Designing a minibinder against a bacterial VapC toxin

A proline, the first of three in one short loop, was the most distinctive residue of the target site, which also took in neighboring helices bearing both nonpolar and charged side chains. The target was a VapC family toxin from a bacterial type II toxin-antitoxin system, and the binder was an 83-residue miniprotein.

Target sequence: MSLGLLLESHAALWRIAAPDRLSGPARRALAEPRTRLHVSVVTAWELEMKAARGKLPLPPTLWGRMVEAGITFLPVSMAHALLAARLPLHHRDPIDRMIVAQAMTEGLTLVTKDPAAVAYGLPVLW

Starting binder sequence: PPDPNSPRSRRFRRRVAAAERELRRKLGPEGDRFIRRVVAFALRSVDRISDAVLARIERVVATVPPEELQDRLFELDVRIYQD

This is the structural model for those sequences.
Amino acid sequence: MSLGLLLESHAALWRIAAPDRLSGPARRALAEPRTRLHVSVVTAWELEMKAARGKLPLPPTLWGRMVEAGITFLPVSMAHALLAARLPLHHRDPIDRMIVAQAMTEGLTLVTKDPAAVAYGLPVLW
Amino acid sequence: PPDPNSPRSRRFRRRVAAAERELRRKLGPEGDRFIRRVVAFALRSVDRISDAVLARIERVVATVPPEELQDRLFELDVRIYQD
């Protein structure tokens, strides 16, 4: 089974718009042709909310660019929601909790700079 | 927060207005929603956008082809503000 990655929201932005902000290991894993790349639909919700608040000038092409980069969008399941609700409070942000729960449920390695994610015991790449 | 009537704030707003006119010329009416977001962000961020950053925005608006403008301004924002 090839490596499967779930990019946290900042990592997804950096992959598209500022790849020099990614760590060396993250850049190498994202460049590997067999690596399966995922971004949560919760990230899409978060970024569109930032755009609506005037915090991000989101281009209409963003989601297409993610697809062109090989990214598959991961929908939220009931299993994701139930696990996210039960996670220990290492993260308080519901978006961060959902993304961790999705990575754990789907057996994906989480790509994130956030050191708090390590506390959940899932594979983390940075 | 900055004094909205200061000479710097007035100069900043004039530069933003000029950039907005150029964006509207290049993107046409289909760009209206994007332009409103970029302009609103700039006007709310007078203290956070240095003259050097505004100059970079102005260069992008002036030199980048219309079909790439929204992507380039997004990329610039991510480099500067999304940490």

All complexes described here were modeled, and every binding outcome was a prediction drawn from those models, with nothing measured. Each variant carried one substitution and was compared with the working design, meaning the best binder found up to that point. The starting binder had no reliably placed position on the target.

1. For this binder, V78E was predicted to hinder binding. It replaced a small nonpolar side chain in the binder's fourth helix with a negatively charged one. Neither version could be placed on the target with confidence, so no particular contact could be blamed. The working design kept Val78.

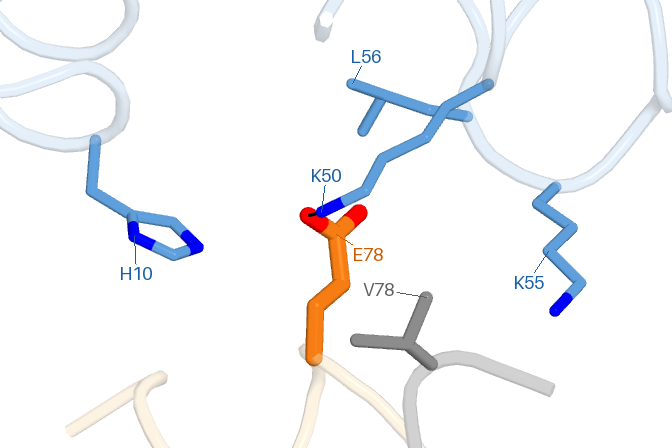
V78E with the old binder laid onto the new pose, showing the old side chain in gray, the new one in orange, and target His10, Lys50, Lys55 and Leu56 in blue. Dashes in these pictures mark polar contacts in a single prediction; some don't hold up in repeat predictions, and the text doesn't count them.

2. Q70L was annotated as affinity-reducing in the prediction. This substitution, also in the fourth helix, exchanged a polar amide for a hydrophobic side chain of similar size. The binder's placement was again uncertain before and after, leaving no structural explanation, and Gln70 stayed.

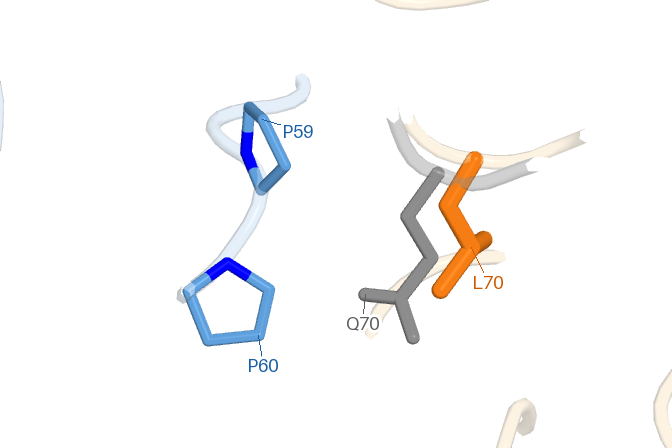
Q70L shown with target Pro59 and Pro60.

3. Relative to the working design, D77A seemed to strongly favor modeled complex formation. The binder now took up a well-defined pose, in which Ala77 of the fourth helix rested against target Pro57. A proline ring offers a nonpolar surface and no partner for a carboxylate, so removing the charge probably allowed this helix to approach the loop. Alanine's preference for helices may also have helped. D77A entered the working design.

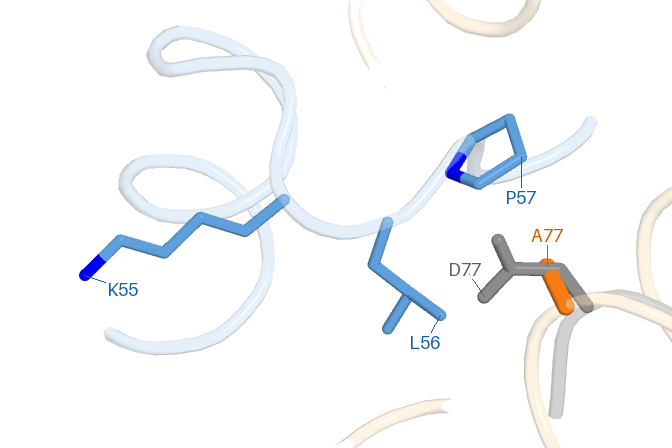
D77A shown with target Lys55, Leu56 and Pro57.

4. The F41V variant was dropped, with much weaker predicted binding. Phe41, in the binder's second helix, had lain against target Lys55 and Pro57 while its backbone formed a hydrogen bond with that of Gly54. Valine retained only the Lys55 contact. The loss of a backbone bond after a side-chain change suggested that the ring had helped seat the helix against the loop.

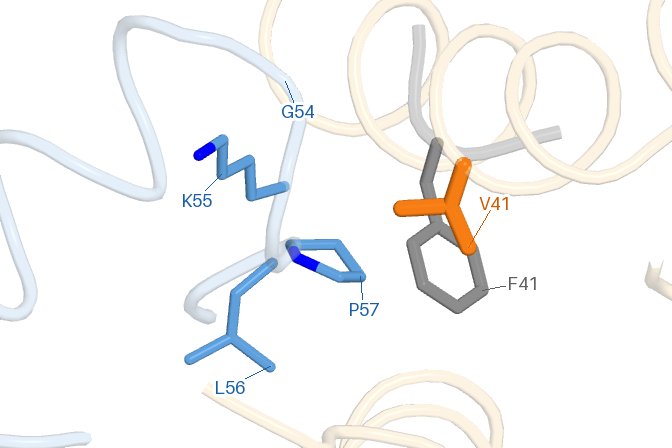
F41V shown with target Gly54, Lys55, Leu56 and Pro57.

5. In the model, F34L greatly hindered binding. Phe34, earlier in the second helix, had covered target Pro57, Leu58 and Pro59, whereas leucine only grazed Pro57. Binder Gln70 also shifted from target Pro60 to Pro59. Aromatic rings often pair well with prolines, and a smaller aliphatic group was apparently a poor replacement. Phe34 was retained.

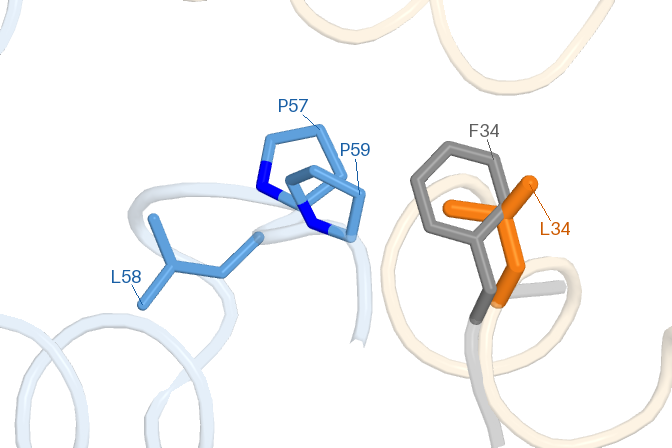
F34L shown with target Pro57, Leu58 and Pro59.

6. The prediction marked F41L as strongly affinity-reducing. Leucine made only glancing contact with target Gly54, Lys55 and Pro57, and the backbone hydrogen bond to Gly54 disappeared. Binder Arg44 also came away from target Lys55. Leucine is larger than valine but still lacks a broad, flat face, which may have been what this position required. The working design was unchanged.

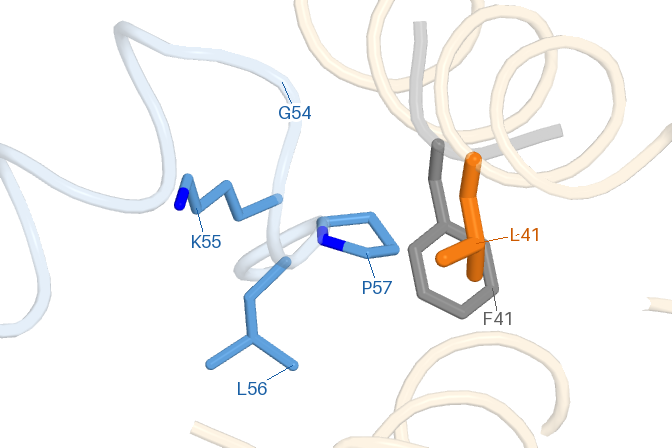
F41L shown with target Gly54, Lys55, Leu56 and Pro57.

7. Compared with the working design, F34Y seemed to leave predicted complex formation about the same. Tyrosine merely brushed target Pro57 and Leu58, but the surrounding interface rearranged. Binder Phe41 reached target Leu56, and new hydrogen bonds joined binder Arg44 to the target's Arg53 backbone and binder Asp71 to target Thr61. Meanwhile, binder Arg37 left Pro57, and Arg44 moved away from the similarly charged target Lys55. These gains and losses may have canceled, and the substitution was not adopted.

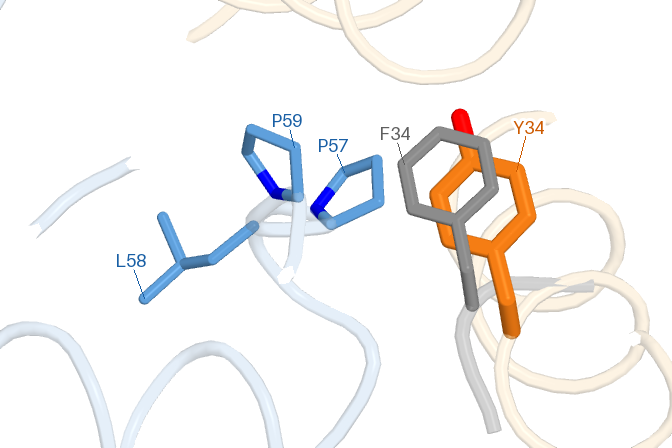
F34Y shown with target Pro57, Leu58 and Pro59.

8. The R37Q variant was a keeper, predicted to bind the target better. Like arginine, glutamine at this second-helix position lay against target Ala51 and Pro57, but it added a hydrogen bond to the backbone of Leu58. A shorter, neutral amide plausibly suited the exposed backbone of this largely nonpolar loop. In the fourth helix, binder Asp71 gained a hydrogen bond to target Thr61 and binder Glu75 a salt bridge with target Arg65, so the benefit may have been spread across both helices. The working design now carried D77A/R37Q.

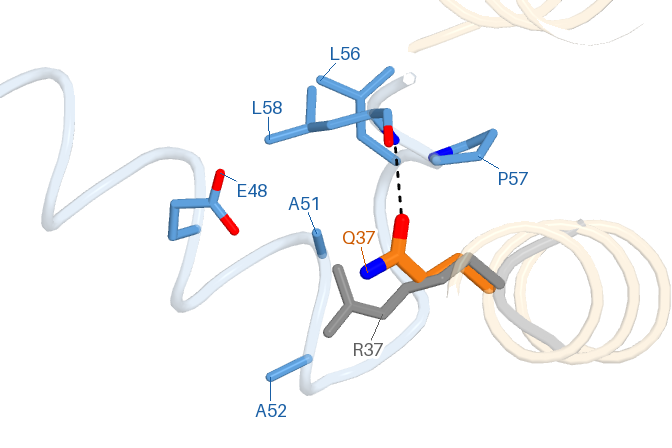
R37Q shown with target Glu48, Ala51, Ala52, Leu56, Pro57 and Leu58.

9. For this binder, Y81H was computed to be roughly binding-neutral. Tyr81, in the binder's C-terminal tail, had touched target His10, Leu13, Lys50 and Leu56 and formed a hydrogen bond with Lys50. Histidine preserved that bond and the packing on Lys50 and Leu56, but no longer reached His10 or Leu13. A smaller polar ring therefore appeared sufficient, though it offered no advantage, and Tyr81 stayed.

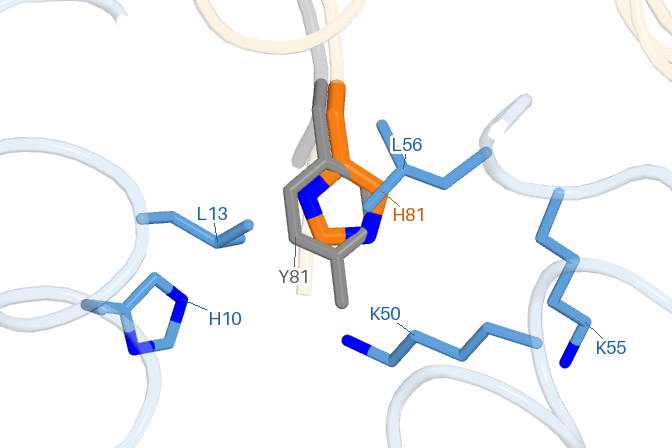
Y81H shown with target His10, Leu13, Lys50, Lys55 and Leu56.

10. The predicted annotation for F34W was affinity-neutral. Tryptophan sat only lightly on target Pro57, Leu58 and Pro59, where phenylalanine had fitted closely, while binder Phe41 gained contact with target Leu56. As with tyrosine, a looser aromatic ring was tolerated. Since leucine had also been loose and had fared far worse, direct packing alone did not explain this position. Phe34 remained in the working design.

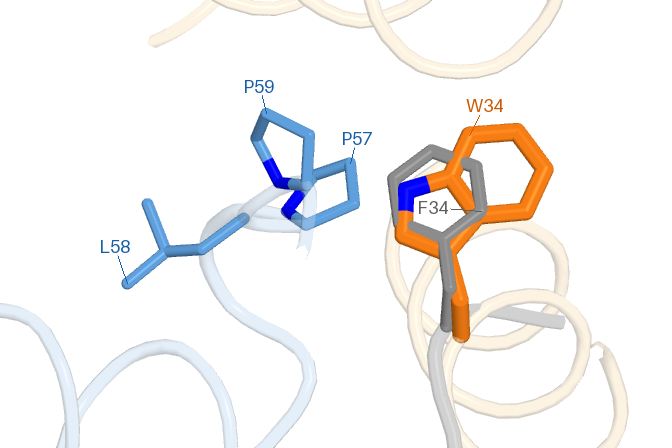
F34W shown with target Pro57, Leu58 and Pro59.

11. Retested on the working design that now included Gln37, F41L seemed to disfavor modeled complex formation. Leucine held on to target Pro57 but lost Lys55 and the backbone bond to Gly54. Across the interface, binder Asp71 lost its hydrogen bond to target Thr61, and binder Glu75 parted from target Ala17 and Arg65. The penalty was smaller than before, but the distant losses suggested that Phe41 helped position the whole binder, and it was kept.

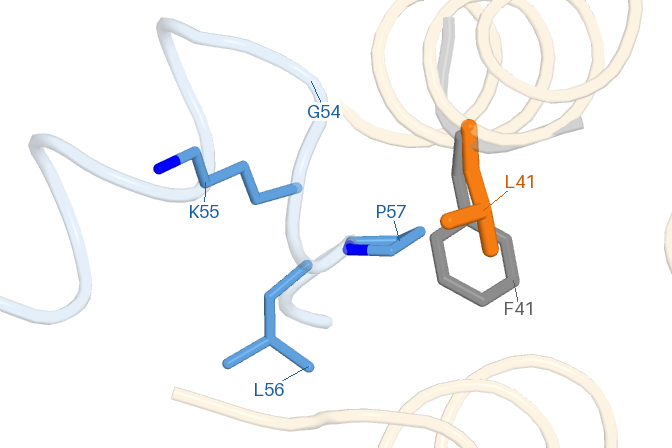
F41L shown with target Gly54, Lys55, Leu56 and Pro57.

12. The Q82P variant was kept, with better predicted binding. Gln82, in the binder's tail, had made no persistent contact, whereas the backbone of Pro82 formed a hydrogen bond with target His10. The neighboring binder Asp83 traded its salt bridge with target Lys50 for one with Lys113 and escaped the nearby negative charge of target Glu46. Binder Phe41 also gained contact with target Leu56. Proline restricts backbone rotation, so it probably steered the tail into a more favorable path. The working design became D77A/R37Q/Q82P.

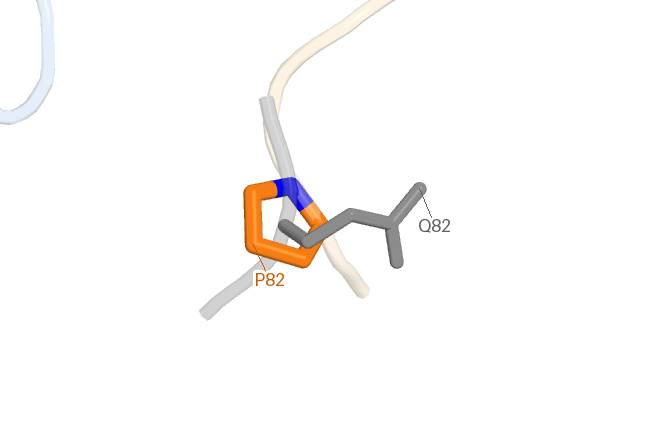
Q82P, with no target residue close enough to be drawn.

13. For this binder, R44Q was expected to be about binding-neutral. Arg44, in the second helix, had rested on target Gly54 and Lys55. Glutamine kept the Gly54 contact and formed hydrogen bonds to Lys55 and to the backbones of Arg53 and Gly54. Binder Tyr81 gained contact with Lys55, while binder Ala40 lost Gly54. The new bonds brought no net benefit, perhaps because they only replaced bonds to water, and Arg44 stayed.

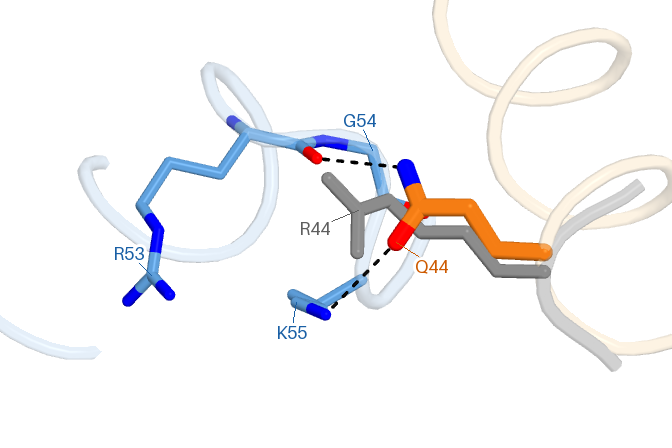
R44Q shown with target Arg53, Gly54 and Lys55.

14. E75D was annotated as affinity-neutral in the model. Despite being shorter, aspartate at this fourth-helix position preserved both the contact with target Ala17 and the salt bridge with target Arg65. The long, flexible arginine could presumably meet either acid. The working design kept Glu75.

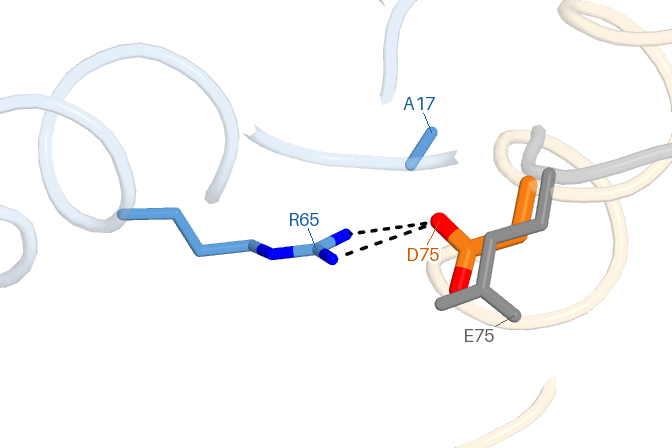
E75D shown with target Ala17 and Arg65.

15. Relative to the working design, F34I seemed to strongly disfavor predicted complex formation. Isoleucine packed against target Pro57 but gave up Leu58 and Pro59. Both aliphatic replacements had now fared badly while both aromatic ones had been tolerated, which suggested that a broad ring mattered more here than hydrophobicity alone. The substitution was discarded.

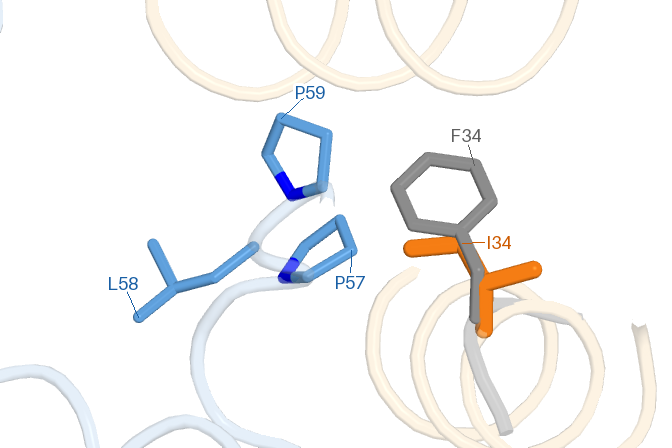
F34I shown with target Pro57, Leu58 and Pro59.

16. The V60I variant brought no clear gain or loss in predicted binding. Position 60 lay in the binder's third helix, and neither side chain made lasting contact with the target. A conservative change away from the interface had little apparent effect, and Val60 stayed.

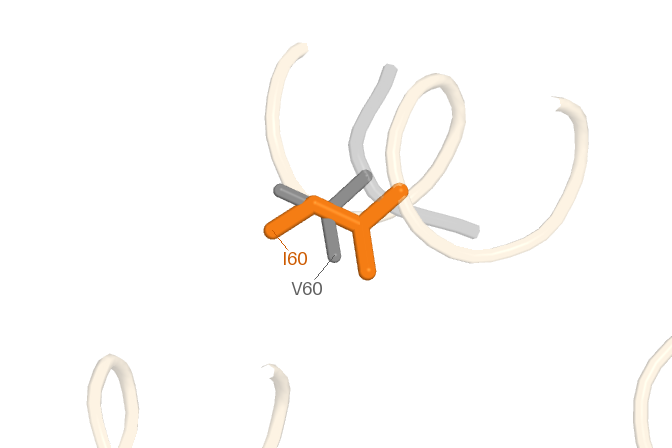
V60I, with no target residue near enough to be drawn.

The best design overall was D77A/R37Q/Q82P. It had a confidently modeled interface and was predicted to bind far better than the starting sequence.

Final binder sequence: PPDPNSPRSRRFRRRVAAAERELRRKLGPEGDRFIRQVVAFALRSVDRISDAVLARIERVVATVPPEELQDRLFELAVRIYPD

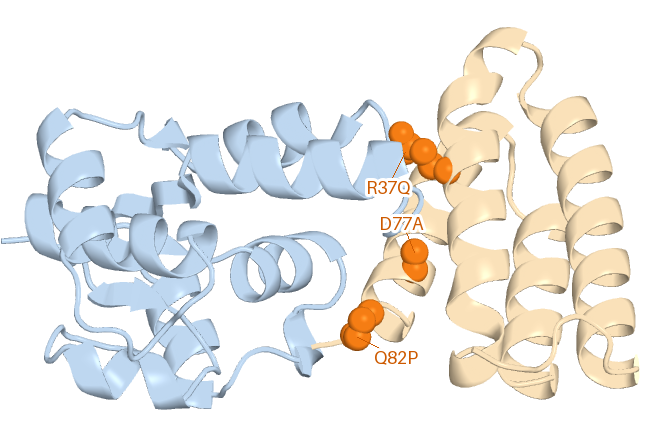
The whole final complex, with the target in pale blue, the binder in pale orange and the side chains that differ from the start as orange spheres.

Taken together, the predictions favored a binder that enclosed the target loop from Gly54 to Pro60 with two helices. Around target Pro57, they favored an aromatic ring at binder position 34, phenylalanine at 41, a small uncharged residue at 77, and glutamine at 37 to bond with the target's Leu58 backbone. Binder Phe74 and Val78 extended the nonpolar surface onto target Leu13 and Ala17, although Phe74 was never varied.

Polar contacts surrounded this core. Binder Asp71 and Glu75 paired with target Arg65, and either acid served at 75. Salt bridges also joined binder Arg33 to target Glu48 and binder Arg79 to target Asp20, though neither was tested. In the tail, the models favored a polar ring at 81 beside target Lys50 and a proline at 82, with Asp83 reaching target Lys113.

The changes to avoid, according to the predictions, were aliphatic replacements at binder positions 34 and 41 and a return to aspartate at 77. Glutamate at 78 and leucine at 70 were also disfavored, although both were tried only before the binder had a dependable pose.